User: The starting design is an antibody Fv against a HigA family addiction module antidote protein from Pseudomonadota. How does it sit on the target?

Target: MHMHNPAHPGEILKDWLDDLDQTIAGFADRIDVSRTTMSKIINGHSRVTADVDLRLAAALGTTEGYWLRIQTQRDLWEAKQQARPNIQRLALAA

Starting design: VH: EVQLVESGGGLVQPGGSLRLSCAASGFTFDNTPMSWVRQAPGKGLEWVATIIGVLEVIYYLDSVKGRFTISRDSSKNTLYLQMNSLRAEDTAVYYCAPPIDPYEDYWGQGTLVTVSS VL: DIQMTQSPSSLSASVGDRVTITCKASQNISNLLAWYQQKPGKAPKTLIYLASLLETGVPSRFSGSGSGTDFTLTISSLQPEDFATYFCLQIRKIRGTFGQGTKVEIK

This is the structural model for those sequences.
């Protein structure tokens, strides 16, 4: 199984805001996040922080950590696109 | 423990009205987004209406827009679906559910609405 | 307007069989897909979210895979309690859409 280029949480958030008829600027104001910060997240240039995830949870009703979990899947995929060192699994006592 | 209990279903004639209720317990209802999802007999699931408390945003399925109204009463911890101008295709079991956040999976038992002459 | 198409619509299998159910999206939904189990007379229950992550309390015989448009739910060794209808749901959009369902019957 392979996951191919998972979406940045900002892309998903943008789609949701469009569905809700929310502008990026208006939504940023609603959750008290700078418009610059929100734009960077939406465009994939900044990470969703725990603070922003909690603000999104309050505004959108997602479970706390929902956006971070999306981001984790993308972060792991990106890391796997680079060469990985050969690391031996620790031996289990039998 | 979170519980959702739907009620208000029944048999109604085309063009009639029903008001569904969903009583919640075990969580704070005030800001929790909530949805109504329906399932016609032997068919799949369909999102009908969603209310997102903090944003006060209400979403409806196109086929019910203008006929159905989702609302809530925080003092009674209850979600409502007012269904007017009912049609045969509205026949379904109606579930009350939190939003599409698979990390929290609390659905009610459903209430049956039958629209028939 | 993202359509989700499941296959097969129904299947019969014996206890211990490996069961595979597929779901295809009409457009790219990344990994924003969930799988639900619904037993007769009951509300749906989440099995898998973000295409491959098991919900708490779901047995490890359930697994999900896929990204983009093609997704698979696998039950590695079917148990009697797995008799149910299974649905996929795309959540790329806040207006999610369900697949039509796959009914799994135990022989």
């Amino acid at each position: 199984m392979h996951m191919h280029n998972p979406a940045h949480p900002g892309e998903i958030l943008k789609d949701w805001l469009d569905d809700l008829d929310q502008t990026i600027a208006g939504f940023a104001d609603r959750i008290d996040v700078s418009r610059t910060t929100m734009s960077k997240i939406i465009n994939g240039h900044s990470r969703v922080t725990a603070d922003v995830d909690l603000r999104l949870a309050a505004a959108l009703g997602t479970t706390e950590g929902y956006w971070l979990r999306i981001q984790t899947q993308r972060d792991l995929w990106e890391a796997k696109q680079q060469a990985r060192p050969n690391i031996q699994r620790l031996a289990l006592a039998a | 423990e979170v519980q959702l209990v739907e009620s208000g279903g029944g048999l109604v004639q085309p063009g009639g009205s029903l008001r569904l209720s969903c009583a919640a317990s075990g969580f704070t209802f005030d800001n929790t987004p909530m949805s109504w999802v329906r399932q016609a007999p032997g068919k799949g699931l369909e999102w009908v209406a969603t209310i997102i408390g903090v944003l006060e945003v209400i979403y409806y399925l196109d086929s019910v827009k203008g006929r159905f109204t989702i609302s809530r009463d925080s003092s009674k911890n209850t979600l409502y679906l007012q269904m007017n101008s009912l049609r045969a295709e509205d026949t379904a079991v109606y579930y009350c559910a939190p939003p599409i956040d698979p990390y929290e999976d609390y659905w009610g038992q459903g209430t049956l609405v039958t629209v028939s002459s | 307007d993202i359509q989700m198409t499941q296959s097969p619509s129904s299947l019969s299998a014996s206890v211990g069989d490996r069961v595979t159910i597929t779901c295809k999206a009409s457009q790219n939904i990344s990994n924003l897909l969930a799988w639900y189990q619904q037993k007769p007379g009951k509300a749906p229950k989440t099995l898998i979210y973000l295409a491959s992550l098991l919900e708490t309390g779901v047995p490890s015989r359930f697994s999900g895979s896929g990204s983009g448009t093609d997704f698979t739910l696998t039950i590695s060794s079917l148990q009697p309690e797995d008799f149910a209808t299974y649905f996929c749901l795309q959540i790329r959009k806040i207006r999610g859409t369900f697949g039509q369902g796959t009914k799994v019957e135990i022989k």

Advisor: All structures and binding outcomes here are computed, not measured. Numbering is sequential along each chain; binder residues carry VH or VL, and the rest are the target's.

VL Leu32 lies against Ile12 and Ile70, and VL Ile94 against Trp16, Asp19 and Leu20, while VL Arg92 forms salt bridges with Glu11 and Asp15. VH Ile52 and VH Val57 also cover Leu20, and VH Asp101 hydrogen-bonds to Thr63. Each mutant is compared with the parent sequence, meaning the best design up to that point.

User: True or false: with VH asparagine 31 to glutamate and VL lysine 93 to arginine, the binder no longer binds as well as the starting design.

Advisor: False; it is predicted to bind better. VL Lys93 only grazes Asp15, Trp16 and Asp19, whereas arginine rests against Asp15 and forms a salt bridge with Asp19, although VL Arg92 loses its bridge to Glu11. Arginine's broad charged tip plausibly suits this acidic helix. VH position 31 makes no lasting contact either way, but the two effects cannot be separated. Both replacements enter the parent sequence.

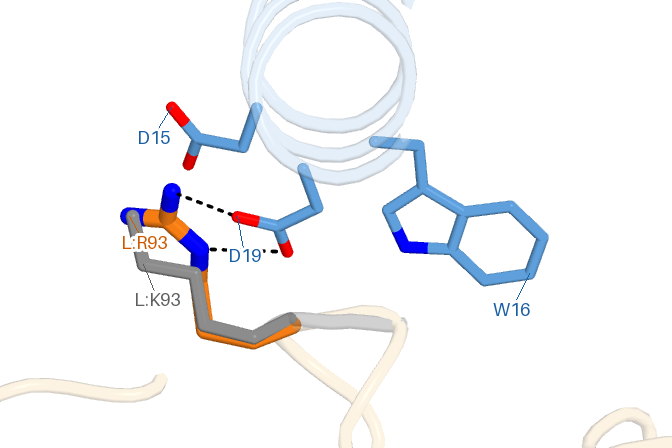
VL lysine 93 to arginine, with the old side chain gray, the new one orange, and target Asp15, Trp16 and Asp19 blue. In every panel, a dashed line is a polar contact in that particular model; the text counts only contacts that most of the models share.

User: Is VH proline 99 to serine, with VL leucine 53 to glycine, expected to enhance or reduce affinity?

Advisor: It is expected to reduce it. Neither residue at VH position 99 holds onto the target, and glycine removes the faint touch of VL Leu53 on Gln73. VL Ile91 gains contact with Tyr66 and VL Arg92 regains Glu11, so the contacts hardly explain the decline. Both replacements could make their loops floppier. Neither is kept.

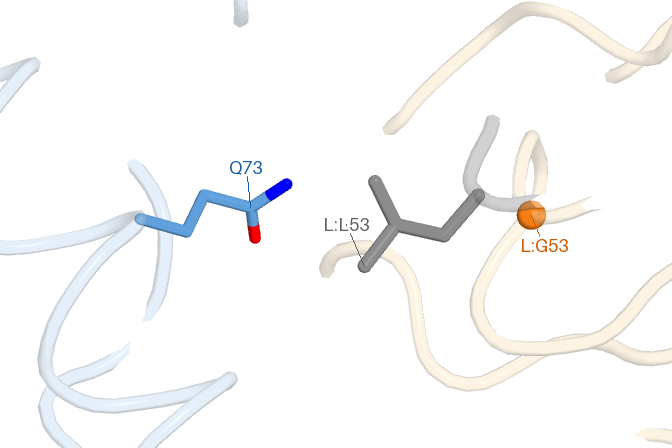
VL leucine 53 to glycine, with target Gln73.

User: If VL leucine 32 to methionine were the only difference from the parent sequence, would binding remain the same?

Advisor: No, it is predicted to increase. Both side chains reach from CDR-L1 to Ile12 and Ile70, so no new partner accounts for the gain. Unbranched, flexible methionine may settle more comfortably against these two hydrophobic residues. This mutant becomes the parent sequence.

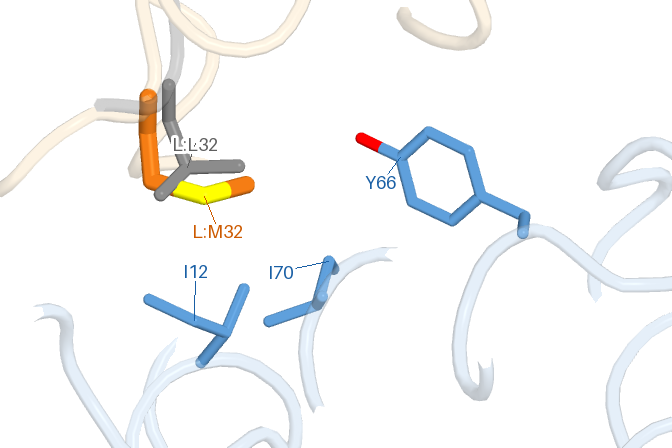
VL leucine 32 to methionine, with target Ile12, Tyr66 and Ile70.

User: True or false: with VH tyrosine 103 to glycine, the binder no longer binds as well as the parent sequence.

Advisor: False; it is predicted to bind about as well. The CDR-H3 tyrosine leans on Thr63 and Arg69, while glycine only brushes Thr63. VL Tyr49 gains a hydrogen bond to Arg69, which may compensate, or the lost ring may simply contribute little. The parent sequence stays.

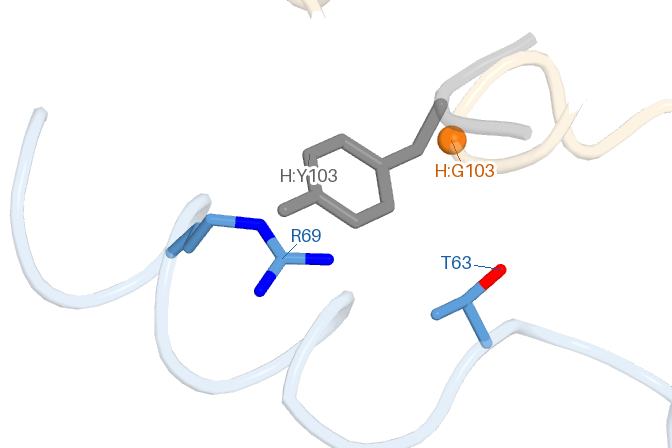
VH tyrosine 103 to glycine, with target Thr63 and Arg69.

User: Is VH phenylalanine 27 to methionine expected to be affinity-enhancing or affinity-reducing?

Advisor: It is expected to be neither. This CDR-H1 position has no persistent target contact with either side chain, which probably explains why exchanging one hydrophobic residue for another matters so little. Phenylalanine is retained.

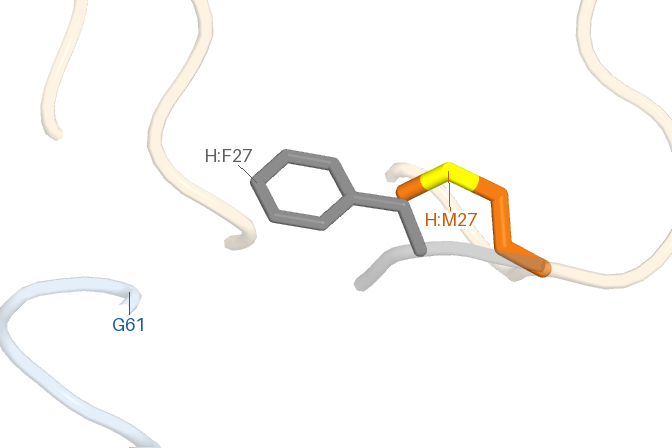
VH phenylalanine 27 to methionine, with target Gly61.

User: If only VH glutamate 104 to isoleucine were introduced, would binding remain the same?

Advisor: Yes, predicted binding is about the same. Both residues sit against Thr63, suggesting that this CDR-H3 contact neither needs a negative charge nor profits from a greasier side chain. The replacement is not carried forward.

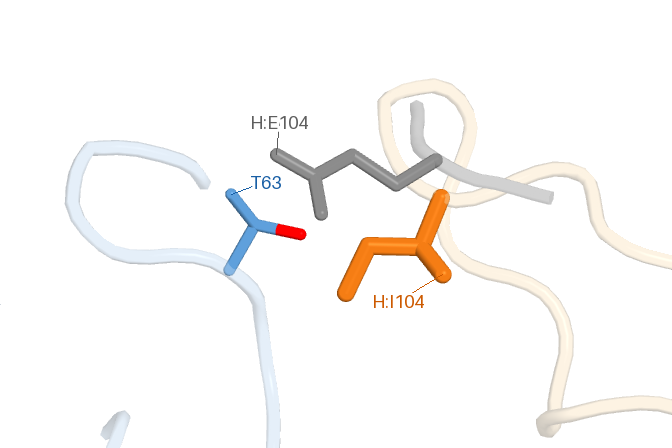
VH glutamate 104 to isoleucine, with target Thr63.

User: True or false: with VH proline 33 to leucine and VL serine 30 to tyrosine, binding falls below that of the parent sequence.

Advisor: False; predicted binding improves. VH position 33 shifts its contact from Leu60 to Gly61. VL Ser30 hydrogen-bonds to the backbone of Ala7, whereas tyrosine spreads across Pro6, Ala7, Glu11 and Ile12, and VL Asn31 takes over the backbone bond while trading Met3 for Pro6. VH Asp101 gains a salt bridge with Arg69 but leaves Thr62, and VH Tyr103 leaves Thr63.

A broad ring covering the junction of loop and helix is a plausible source of the gain, but neither replacement appears alone, so the credit belongs to the pair. Both join the parent sequence.

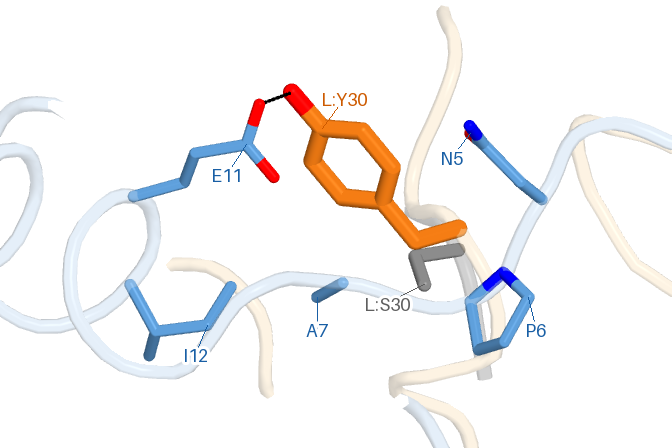
VL serine 30 to tyrosine, with target Pro6, Ala7, Glu11 and Ile12.

User: Is VH valine 57 to leucine expected to raise or lower affinity?

Advisor: It is expected to do neither. The longer CDR-H2 side chain keeps valine's contact with Leu20 and also reaches Gln22. Valine may already supply the useful hydrophobic contact, with little to gain from touching a polar neighbour. The parent sequence keeps valine.

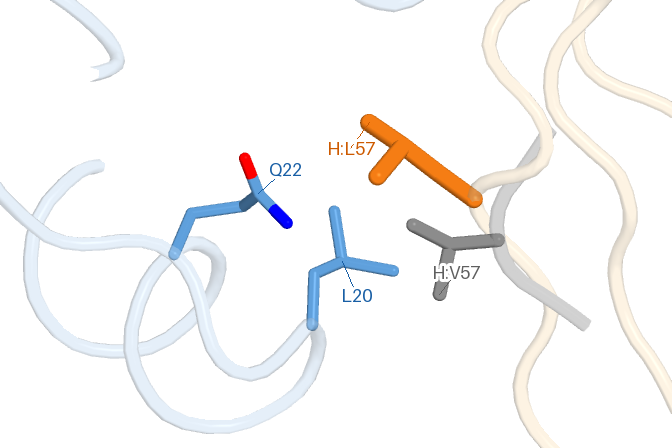
VH valine 57 to leucine, with target Leu20 and Gln22.

User: With VH isoleucine 100 to glycine as the sole difference, would binding remain the same?

Advisor: Yes, modelled binding is essentially unchanged. Isoleucine only skims Tyr66, and glycine has no stable contact, so this CDR-H3 side chain seems to offer little to lose. The mutant is set aside.

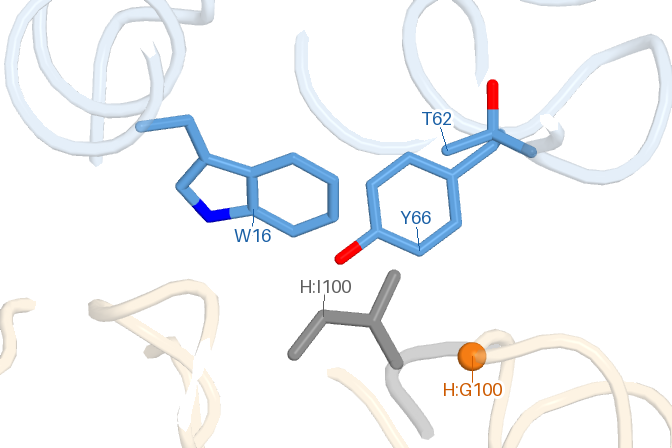
VH isoleucine 100 to glycine, with target Trp16, Thr62 and Tyr66.

User: True or false: with VL leucine 53 to threonine, the binder no longer holds the target as well.

Advisor: False; it is predicted to bind about equally well. In the current parent sequence, this CDR-L2 leucine rests on Gln73. Threonine hydrogen-bonds to that glutamine instead, and VL Leu50 comes into contact with it. The new bond may do little more than replace bonds to water. Leucine stays.

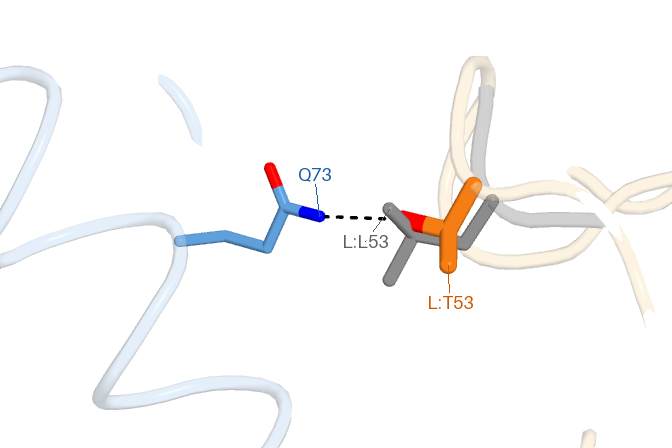
VL leucine 53 to threonine, with target Gln73.

User: Is VL methionine 32 to phenylalanine expected to be affinity-enhancing or affinity-reducing?

Advisor: It is expected to be strongly reducing. Methionine now touches Ala7, Ile12 and Ile70, and phenylalanine keeps only the isoleucines. VL Leu50 also loses Ile70, and framework residue VL Ser67 loses its hydrogen bond to the backbone of His4. The rigid ring probably fits poorly and displaces its surroundings, despite being hydrophobic. Methionine is retained.

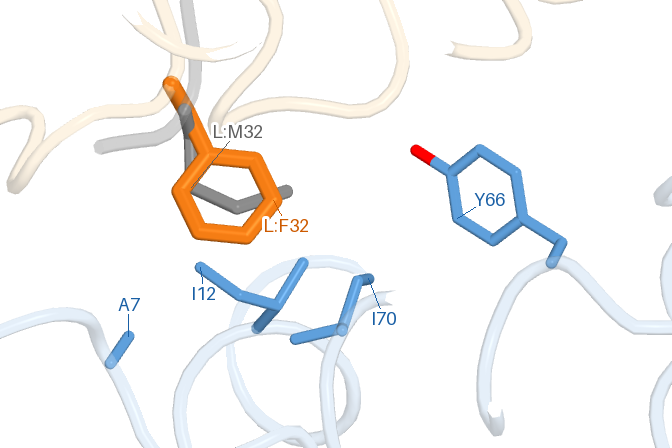
VL methionine 32 to phenylalanine, with target Ala7, Ile12, Tyr66 and Ile70.

User: If VH tyrosine 103 to tryptophan and VL methionine 32 to phenylalanine were the only differences, would binding remain the same?

Advisor: No, it is predicted to fall sharply. Tryptophan keeps tyrosine's contact with Arg69 and adds Tyr66, and phenylalanine here retains Ala7, Ile12 and Ile70. Yet VL Leu50 again loses Ile70, VL Asn31 loses its bond to the Ala7 backbone, and VH Asp101 no longer presses against Thr63.

Since phenylalanine alone gives a large predicted drop, it is the likely cause, and tryptophan does not rescue it. Touching the same residues need not mean fitting equally well. Neither replacement is kept.

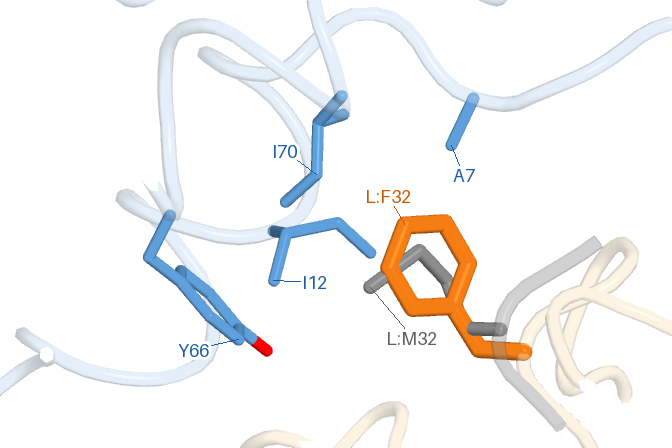
VL methionine 32 to phenylalanine in the double mutant, with target Ala7, Ile12, Tyr66 and Ile70.

User: True or false: with VH tyrosine 103 to methionine and VL tyrosine 30 to phenylalanine, the binder no longer matches the parent sequence in binding.

Advisor: False; computed binding is about level. Methionine preserves the contact with Arg69. Phenylalanine still covers Ala7, Glu11 and Ile12, though not Pro6, and the bond from VL Ser67 to His4 disappears. The hydroxyl of VL Tyr30 thus looks dispensable, unless the replacements offset each other. The parent sequence is unchanged.

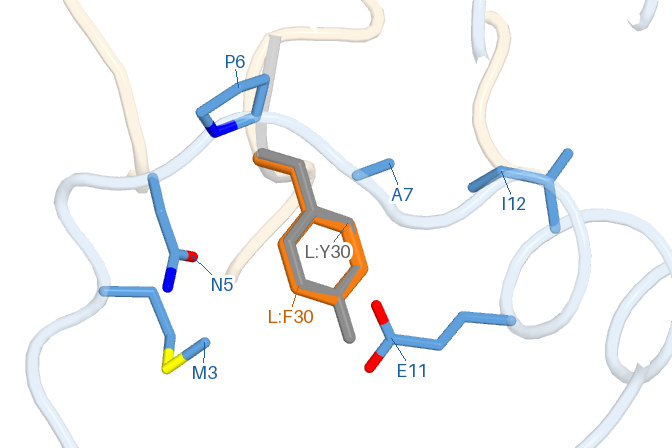
VL tyrosine 30 to phenylalanine, with target Pro6, Ala7, Glu11 and Ile12.

User: Is VH isoleucine 100 to methionine expected to strengthen or weaken binding?

Advisor: It is expected to do neither. Methionine, like isoleucine, makes only glancing contact with Tyr66. Together with the glycine mutant, this suggests that side-chain size matters little here. Isoleucine remains.

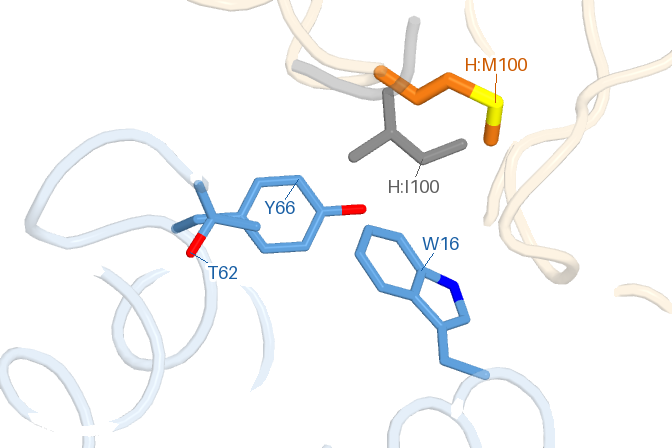
VH isoleucine 100 to methionine, with target Trp16, Thr62 and Tyr66.

User: If a mutant differed only by VH leucine 33 to histidine and VH tyrosine 103 to aspartate, would binding remain the same?

Advisor: Yes, it is predicted to stay much the same. Histidine keeps leucine's contact with Gly61, adds a backbone-to-backbone hydrogen bond there and reaches Trp16, while VH Ile100 gains a backbone hydrogen bond to Thr63. Aspartate, however, gives up tyrosine's contact with Arg69, and VH Asp101 loses its hydrogen bond to Thr63 and salt bridge with Arg69. Gains and losses may cancel. Neither replacement is adopted.

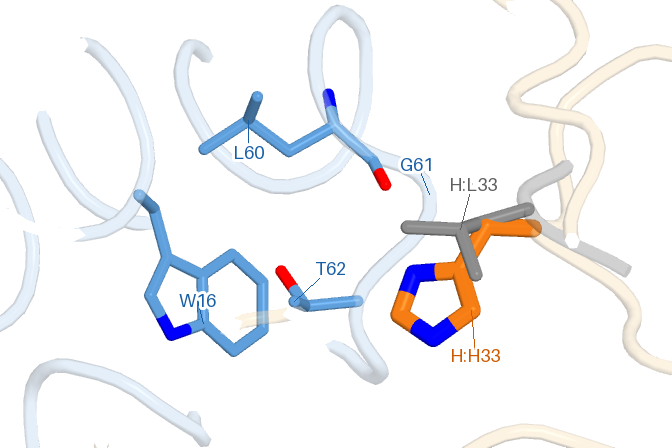
VH leucine 33 to histidine, with target Trp16, Leu60, Gly61 and Thr62.

User: Which design is best overall?

Advisor: It is the one combining VH asparagine 31 to glutamate, VH proline 33 to leucine, VL serine 30 to tyrosine, VL leucine 32 to methionine and VL lysine 93 to arginine. It is predicted to bind far better than the starting design, and its interface is modelled with confidence.

Final design: VH: EVQLVESGGGLVQPGGSLRLSCAASGFTFDETLMSWVRQAPGKGLEWVATIIGVLEVIYYLDSVKGRFTISRDSSKNTLYLQMNSLRAEDTAVYYCAPPIDPYEDYWGQGTLVTVSS VL: DIQMTQSPSSLSASVGDRVTITCKASQNIYNMLAWYQQKPGKAPKTLIYLASLLETGVPSRFSGSGSGTDFTLTISSLQPEDFATYFCLQIRRIRGTFGQGTKVEIK

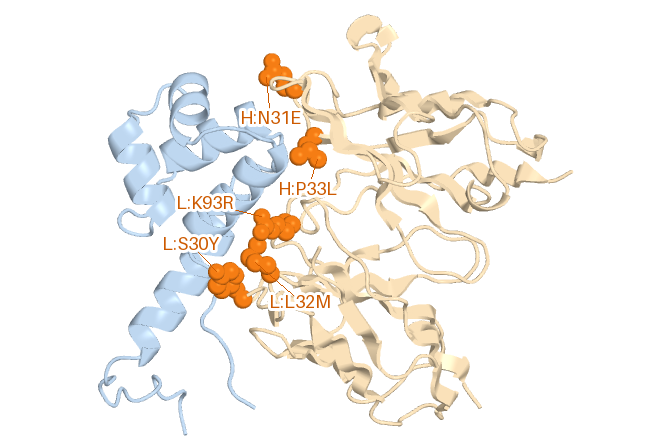
The final complex, with the target pale blue, the binder pale orange and side chains that differ from the start as orange spheres.

User: What does this target want from a binder?

Advisor: The predictions favor a close fit from CDR-L1 around Ala7, Ile12 and Ile70. The clearest preference is flexible, hydrophobic methionine at VL position 32. They also favor an aromatic ring at VL position 30 and arginine at VL position 93, facing Asp15 and Asp19, though both come from paired replacements.

Other modelled contacts are never varied, so their preferences are inferred: positive VL Arg92 at Asp15, hydrophobic VL Ile94 and VH Ile52 around Leu20, VL Leu50 on Ile70, and acidic VH Asp101 at Thr63 and Arg69. VH position 57 accepts valine or leucine, and VH positions 27, 100, 103 and 104 appear tolerant.

Above all, the predictions argue against a bulky, rigid ring like phenylalanine at VL position 32. They also disfavor combining serine at VH position 99 with glycine at VL position 53. On this surface, they seem to reward side chains that fit more than side chains that merely touch more.